# Fitting a minibinder to a carboxyltransferase domain

This site on the carboxyltransferase domain-containing protein mixes hydrophobic side chains, exposed backbone and charged residues. A binder must cover the greasy surface while giving buried polar groups a partner in place of water.

Target sequence: MSRRILPSGRAALLVECDDLDDVLALHDALDASAPDGLVELVPAARTVLVAVDPRRLPLESAASWIRRASSSSTDASDRMDAAASAEPVVVRVRYDGEDLAAVAAELGLVVDDLVARHTAARWRVAFIGFAPGFAYLVGGSPTDWPFEVRRLAAPRTRVPAGAVGLAGGFSGAYPRESPGGWRLIGRTDAPLWDASAQPPALLAPGTRVRFAAVGP

The starting minibinder, 69 residues long: DDDDLGYDEEKIEKKLKRFAEGEVSLEELKKSKNPFYRNVAEYVEYQLKKGLKDYRSIVLNQLPTWVKI

Computed backbone of the complex, before any changes:
Amino acid sequence: MSRRILPSGRAALLVECDDLDDVLALHDALDASAPDGLVELVPAARTVLVAVDPRRLPLESAASWIRRASSSSTDASDRMDAAASAEPVVVRVRYDGEDLAAVAAELGLVVDDLVARHTAARWRVAFIGFAPGFAYLVGGSPTDWPFEVRRLAAPRTRVPAGAVGLAGGFSGAYPRESPGGWRLIGRTDAPLWDASAQPPALLAPGTRVRFAAVGP
Amino acid sequence: DDDDLGYDEEKIEKKLKRFAEGEVSLEELKKSKNPFYRNVAEYVEYQLKKGLKDYRSIVLNQLPTWVKI
């Protein structure tokens, strides 16, 4: 279906998309041809926010760029091929999460099978969560990750930093202690957010990710 | 109390909408007893450093994913 481009204050445009797949395709197209004056692309479940410095990239020019980038995308196969060639970020996980056994049972899997599926899946950062460094990961295909995992009925008040979880069709890792309802399957020491790094987030939108199991 | 230490999706959604509309200040989020709101405040401060001055649009756009997904 058609995308709508809406104003969002004086320094951004909001692009409404049909679904998450449309968001991911648009994000890739915009990222590939980003002009000077783009500040950030902020994808969400059904939108992409395009933030600019309007003195360098006036909003009218930004809207024209978005339309041209959308029109120049002629083949999803070409886009998938380019993305597949990128080396994934590997996130090492100790699969000792509090909910791991319960989630496996609910999905009809033994724990080792759930871990094997989680590490074999080709993950991608779809969009960012509320905390710096928190990324919502989606699997590359239903063959790799067909599961839906229900959140906790009663969310925890303190999820520890590094906790790796599942919610809906997403995986992710909490970069710091916070409340949350994701089902916890493991933990990571990966530097999800490092203010001294460039860029500071390990997992930015569009990043390809693989999980790797580490032992006790 | 709207500022409890738990995770109540409806209360969080209401407070973040009020924040995005200017009824709750960034300073209030930074001083919250709830780490969720302090994390949102830190995210907003990072966006301001990157030059995004209308961070309220980001909060409104992300709210469904932060609270419900």

All structures and binding changes here are computational predictions, not laboratory observations. Each mutant is built on and compared with the best design so far, and its replacements carry forward only where stated. Replacements are always in the binder.

## Helices 3 and 4 and their flanks

The first mutant combines E9->R, Y43->A and I58->V. Binder E9 forms a salt bridge with target R151, Y43 grazes the target around F130, and I58 rests on target V42 and L49. The mutant is predicted to underperform the starting design. No reliable bound arrangement emerges; charge repulsion and lost hydrophobic bulk are both plausible causes.

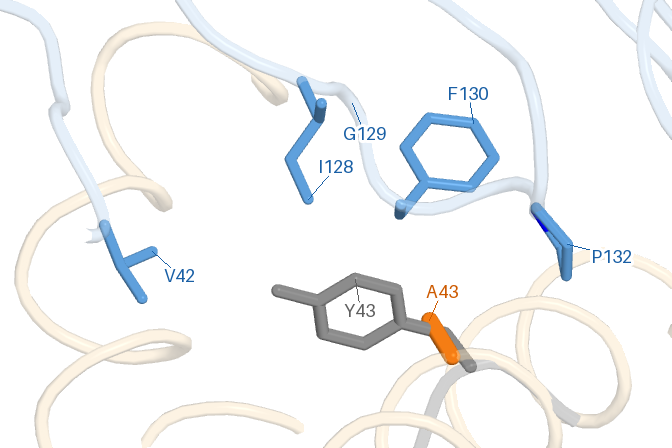
Y43->A near target V42, I128 and F130, with the old side chain gray, the new one orange and target residues blue. Throughout, dashed lines are the polar contacts of just the one model drawn; the text follows the consensus of the predictions, so the two can differ.

Next come Q62->F, V67->N and K68->Q. Binder Q62 touches target A44 and hydrogen-bonds to the target P43 backbone, while V67 brushes target R151 and K68 bonds to it through its backbone. This mutant is expected to associate less readily. Its placement is uncertain, so contacts cannot explain why.

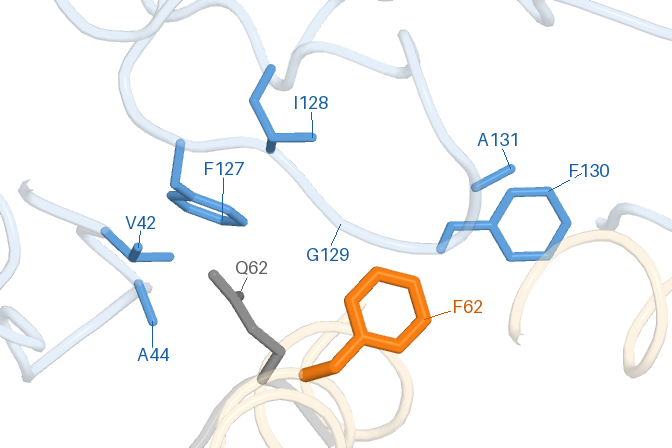
Q62->F near target A44, F127 and F130.

D54->A changes a loop residue that skims target S8 and G9. It leaves an about equally good predicted binder. The alanine only brushes target A12, L49 and A51, suggesting that neither side chain contributes much.

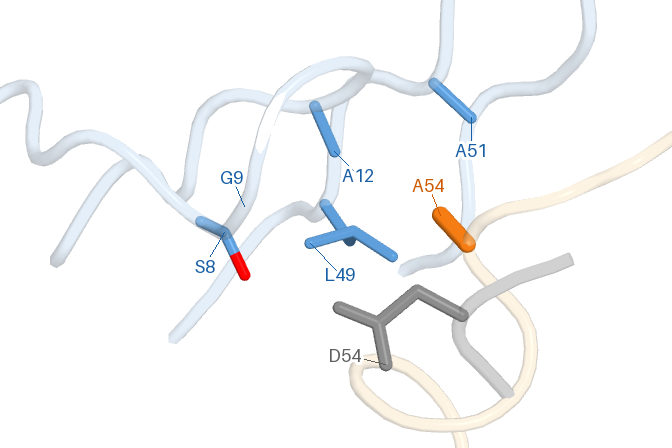
D54->A with target S8, G9, A12, L49 and A51.

Y7->E, E9->R and N61->H come together. Binder Y7 lies against target P155 and P179, E9 pairs with target R151, and N61 touches target L14 and hydrogen-bonds to target T47. Owing to these replacements, the modelled complex weakens. Binder E7 has no lasting contact, R9 sits near the equally positive R151, and H61 keeps the packing without the hydrogen bond. Any of these could contribute.

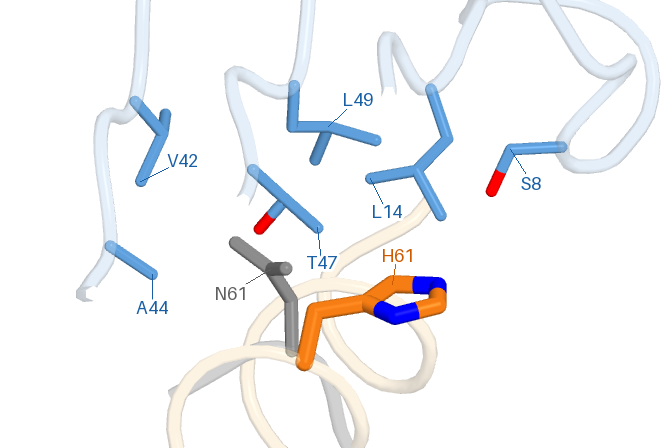
N61->H near target L14 and T47.

W66->F alters a ring that covers target G129 and F130 and hydrogen-bonds to the target I128 backbone. Checked computationally, it looks like a wash. Phenylalanine keeps the packing but lacks a donor, so that hydrogen bond seems dispensable.

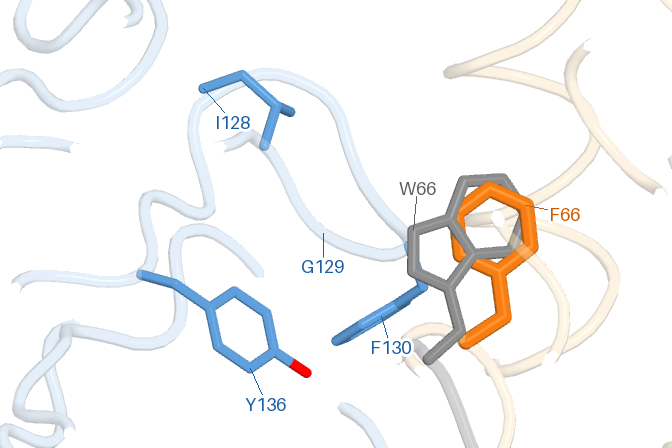
W66->F beside target I128, G129, F130 and Y136.

V67->N now appears alone, at a position just grazing target R151. It appears inconsequential for predicted binding. Binder N67 gains a backbone hydrogen bond to that arginine, while other contacts come and go. The earlier triple mutant's loss therefore probably involves Q62->F or K68->Q.

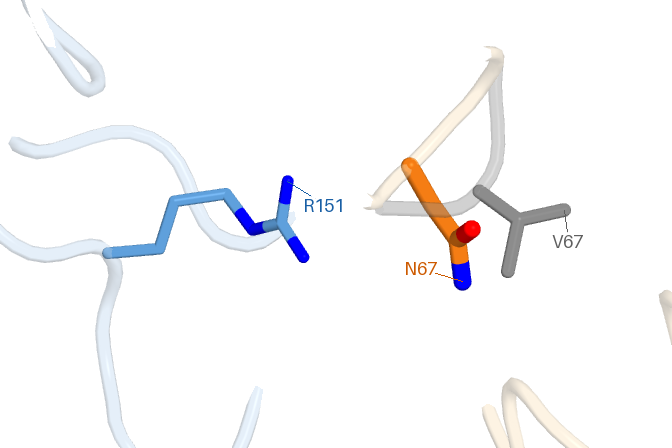
V67->N beside target R151.

N39->F and T65->I change two small polar residues. Binder N39 nestles against target F130, A131 and R176; T65 touches target F127 and bonds through its backbone to target Y136. The binder bearing both is predicted to underperform the best design so far. It has no dependable placement, perhaps because one or both larger side chains crowd the interface.

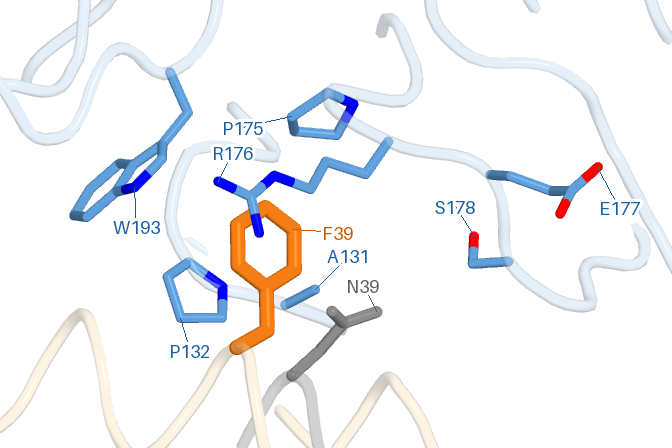
N39->F near target A131, P132 and R176.

Y7->N, E42->D and Y46->H follow. Binder Y7 meets target P155 and P179, E42 touches target P132 and pairs with target R176, and Y46 lies on target W193 and P200. The mutant is expected to associate less readily. Its bound geometry is unresolved, though smaller side chains might fall short of these partners.

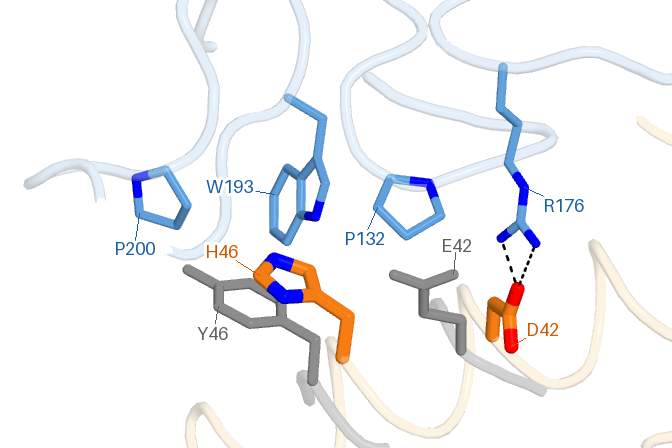
E42->D and Y46->H with target P132, R176, W193 and P200.

## The loop beside target E40 and A51

Q47->M and L52->V alter marginal contacts: binder Q47 grazes target E40, and L52 grazes target V39 and A51. The pair makes a stronger predicted binder, and both replacements carry forward. Binder M47 still only brushes target E40, whereas V52 settles against target E40 and A51. A snugger loop may help, but neither replacement is tested alone.

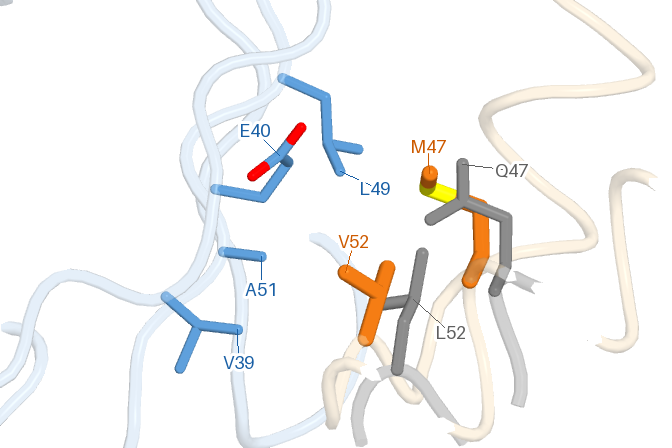
L52->V and Q47->M near target V39, E40 and A51.

## The central surface and its charged edges

Q62->Y replaces the glutamine that meets target A44 and the target P43 backbone. Owing to this replacement, the modelled complex weakens. Yet tyrosine hydrogen-bonds to the backbones of target P43 and I128 and extends the packing to target F127. Added contacts do not guarantee improvement: the ring may disturb the fit elsewhere, since binder N39 loses its bond to target R176 and binder I69 leaves target P155 and P179.

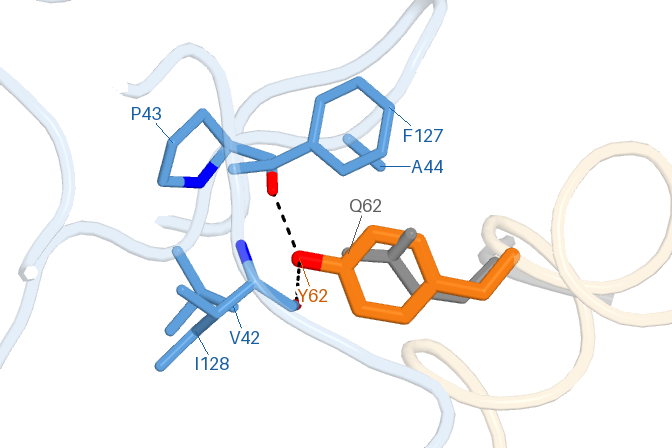
Q62->Y among target P43, A44, F127 and I128.

N39->T is paired with K68->Q. Binder N39 now lies along target F130 to P132 and hydrogen-bonds to target R176, while K68 engages target R151. In silico, this looks like a large downgrade. Binder T39 keeps the hydrogen bond but leaves target F130 and A131, and Q68 makes no persistent contact. Either loss could matter.

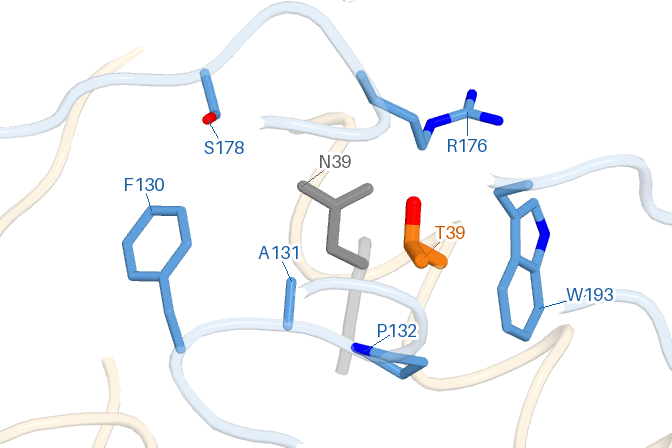
N39->T near target F130, A131, P132 and R176.

P64->D changes a helix 4 residue with no lasting target contact. It appears beneficial to predicted binding and carries forward. Aspartate has no stable partner on the target either, so direct contacts do not explain the gain. Removing proline may relax the helix; elsewhere, binder E9 regains its salt bridge with target R151.

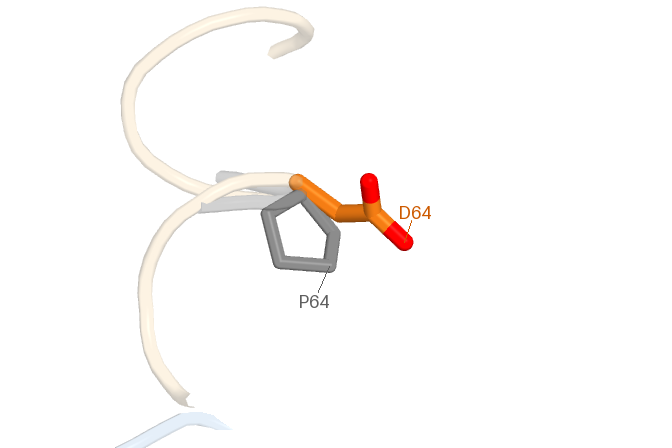
P64->D, with no target residue close enough to draw.

E9->L and F36->D replace that salt-bridging glutamate and a ring lying on target F130 and P179. This binder is predicted to underperform the best design so far. Its L9 finds no steady partner, and D36 only skims target P179. Losing the charge pair, the hydrophobic cover or both probably accounts for the decline.

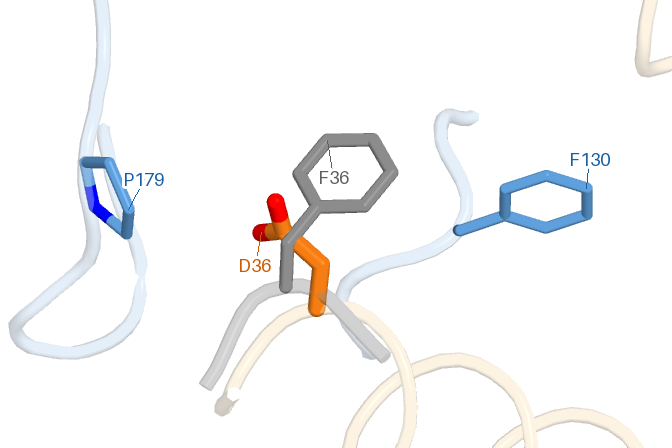
F36->D beside target F130 and P179.

V52->E changes the valine resting on target E40 and A51. The mutant is expected to associate far less readily. The new carboxylate sits near that of target E40, making repulsion the likely cause.

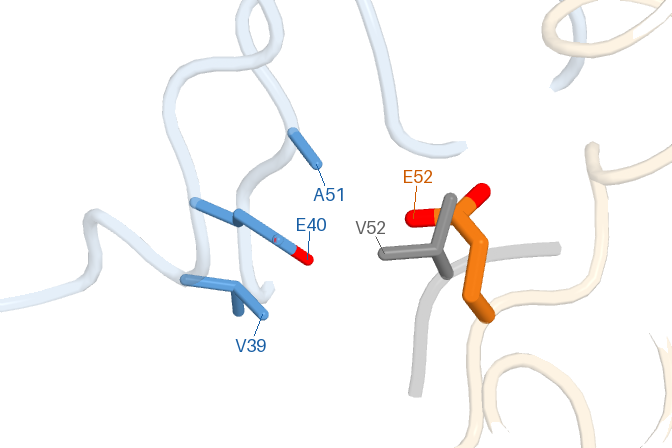
V52->E near target V39, E40 and A51.

E42->H, N61->S and T65->K arrive together. Binder E42 pairs with target R176, N61 touches target L14, and T65 sits against target F127 and Y136. They leave a far weaker predicted binder. No trustworthy complex emerges, but removing a salt bridge and pushing a charge toward aromatic rings could both be costly.

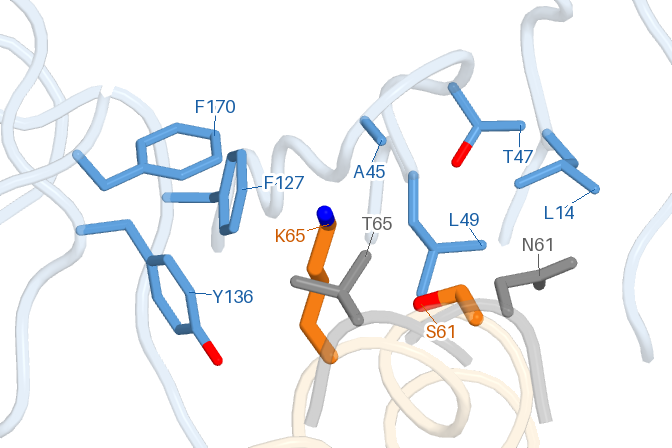
T65->K and N61->S near target L14, T47, F127 and Y136.

Y7->F accompanies V52->L. Binder Y7 contacts target R151, P155, P179 and G180, and V52 contacts target E40 and A51. With both replacements, the modelled complex holds about as before. Binder F7 keeps the same partners, suggesting that the hydroxyl is unnecessary, and L52 still meets target E40. Leucine's apparent tolerance cautions against crediting the earlier gain to valine alone.

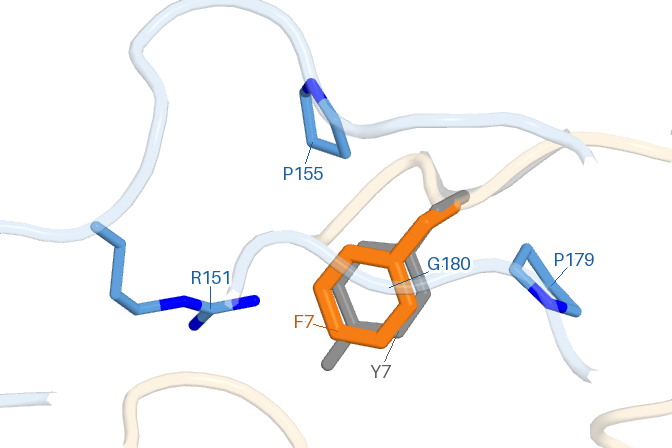
Y7->F against target R151, P155, P179 and G180.

## Helix 4 and the target F130 loop

I58->L, L63->S and W66->I all lie in helix 4. Binder I58 rests on target V42 and L49, L63 has no regular partner, and W66 covers target G129, F130 and Y136 while bonding to the target I128 backbone. Checked computationally, the mutant looks like an upgrade, and all three carry forward. Binder L58 and I66 retain their predecessors' packing, while S63, L16 and Y43 gain contact with target F130. Smaller side chains may let the binder close around that ring, although individual contributions are unknown.

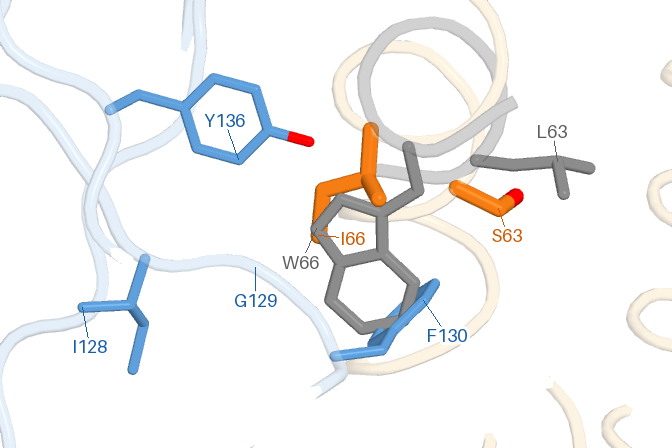
W66->I and L63->S with target I128, G129, F130 and Y136.

## What this target wants

The best design overall carries Q47->M, L52->V, I58->L, L63->S, P64->D and W66->I. It is predicted to bind far better than the start, with a confidently modelled interface.

Final sequence: DDDDLGYDEEKIEKKLKRFAEGEVSLEELKKSKNPFYRNVAEYVEYMLKKGVKDYRSLVLNQSDTIVKI

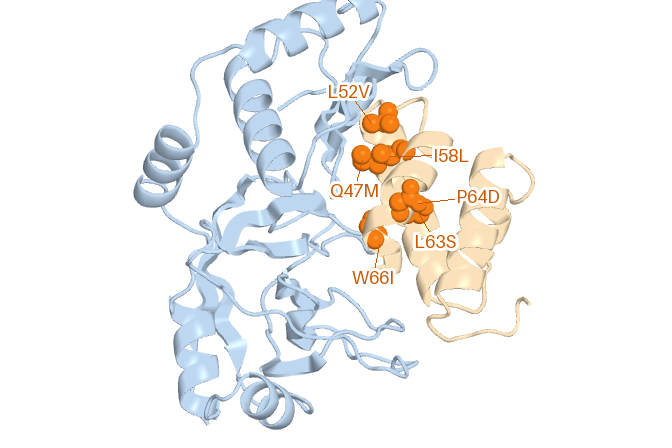
The final complex, with the target pale blue, the binder pale orange and side chains that differ from the start as orange spheres.

The predictions favor a largely hydrophobic enclosure for target F130, including binder L16, F36, V40, Y43, V59 and I66. Beyond it, they favor an aliphatic residue at binder position 58 against target V42 and L49, and aromatic rings at 7 and 46 against the target's prolines. Binder I69 adds packing among target F127, Y136, F170 and W182.

At the edges, the favored design matches charges: binder E9 with target R151, E42 with target R176, and K50 with target E40. It also keeps compact polar residues at binder N39, N61 and T65, along with K68. These preferences rest on modelled contacts and combined replacements, so they remain tentative.

Single replacements give the clearest guidance. The predictions favor aspartate over proline at binder position 64, glutamine over bulky tyrosine at 62, and a nonpolar side chain at 52, where a negative charge beside target E40 is best avoided.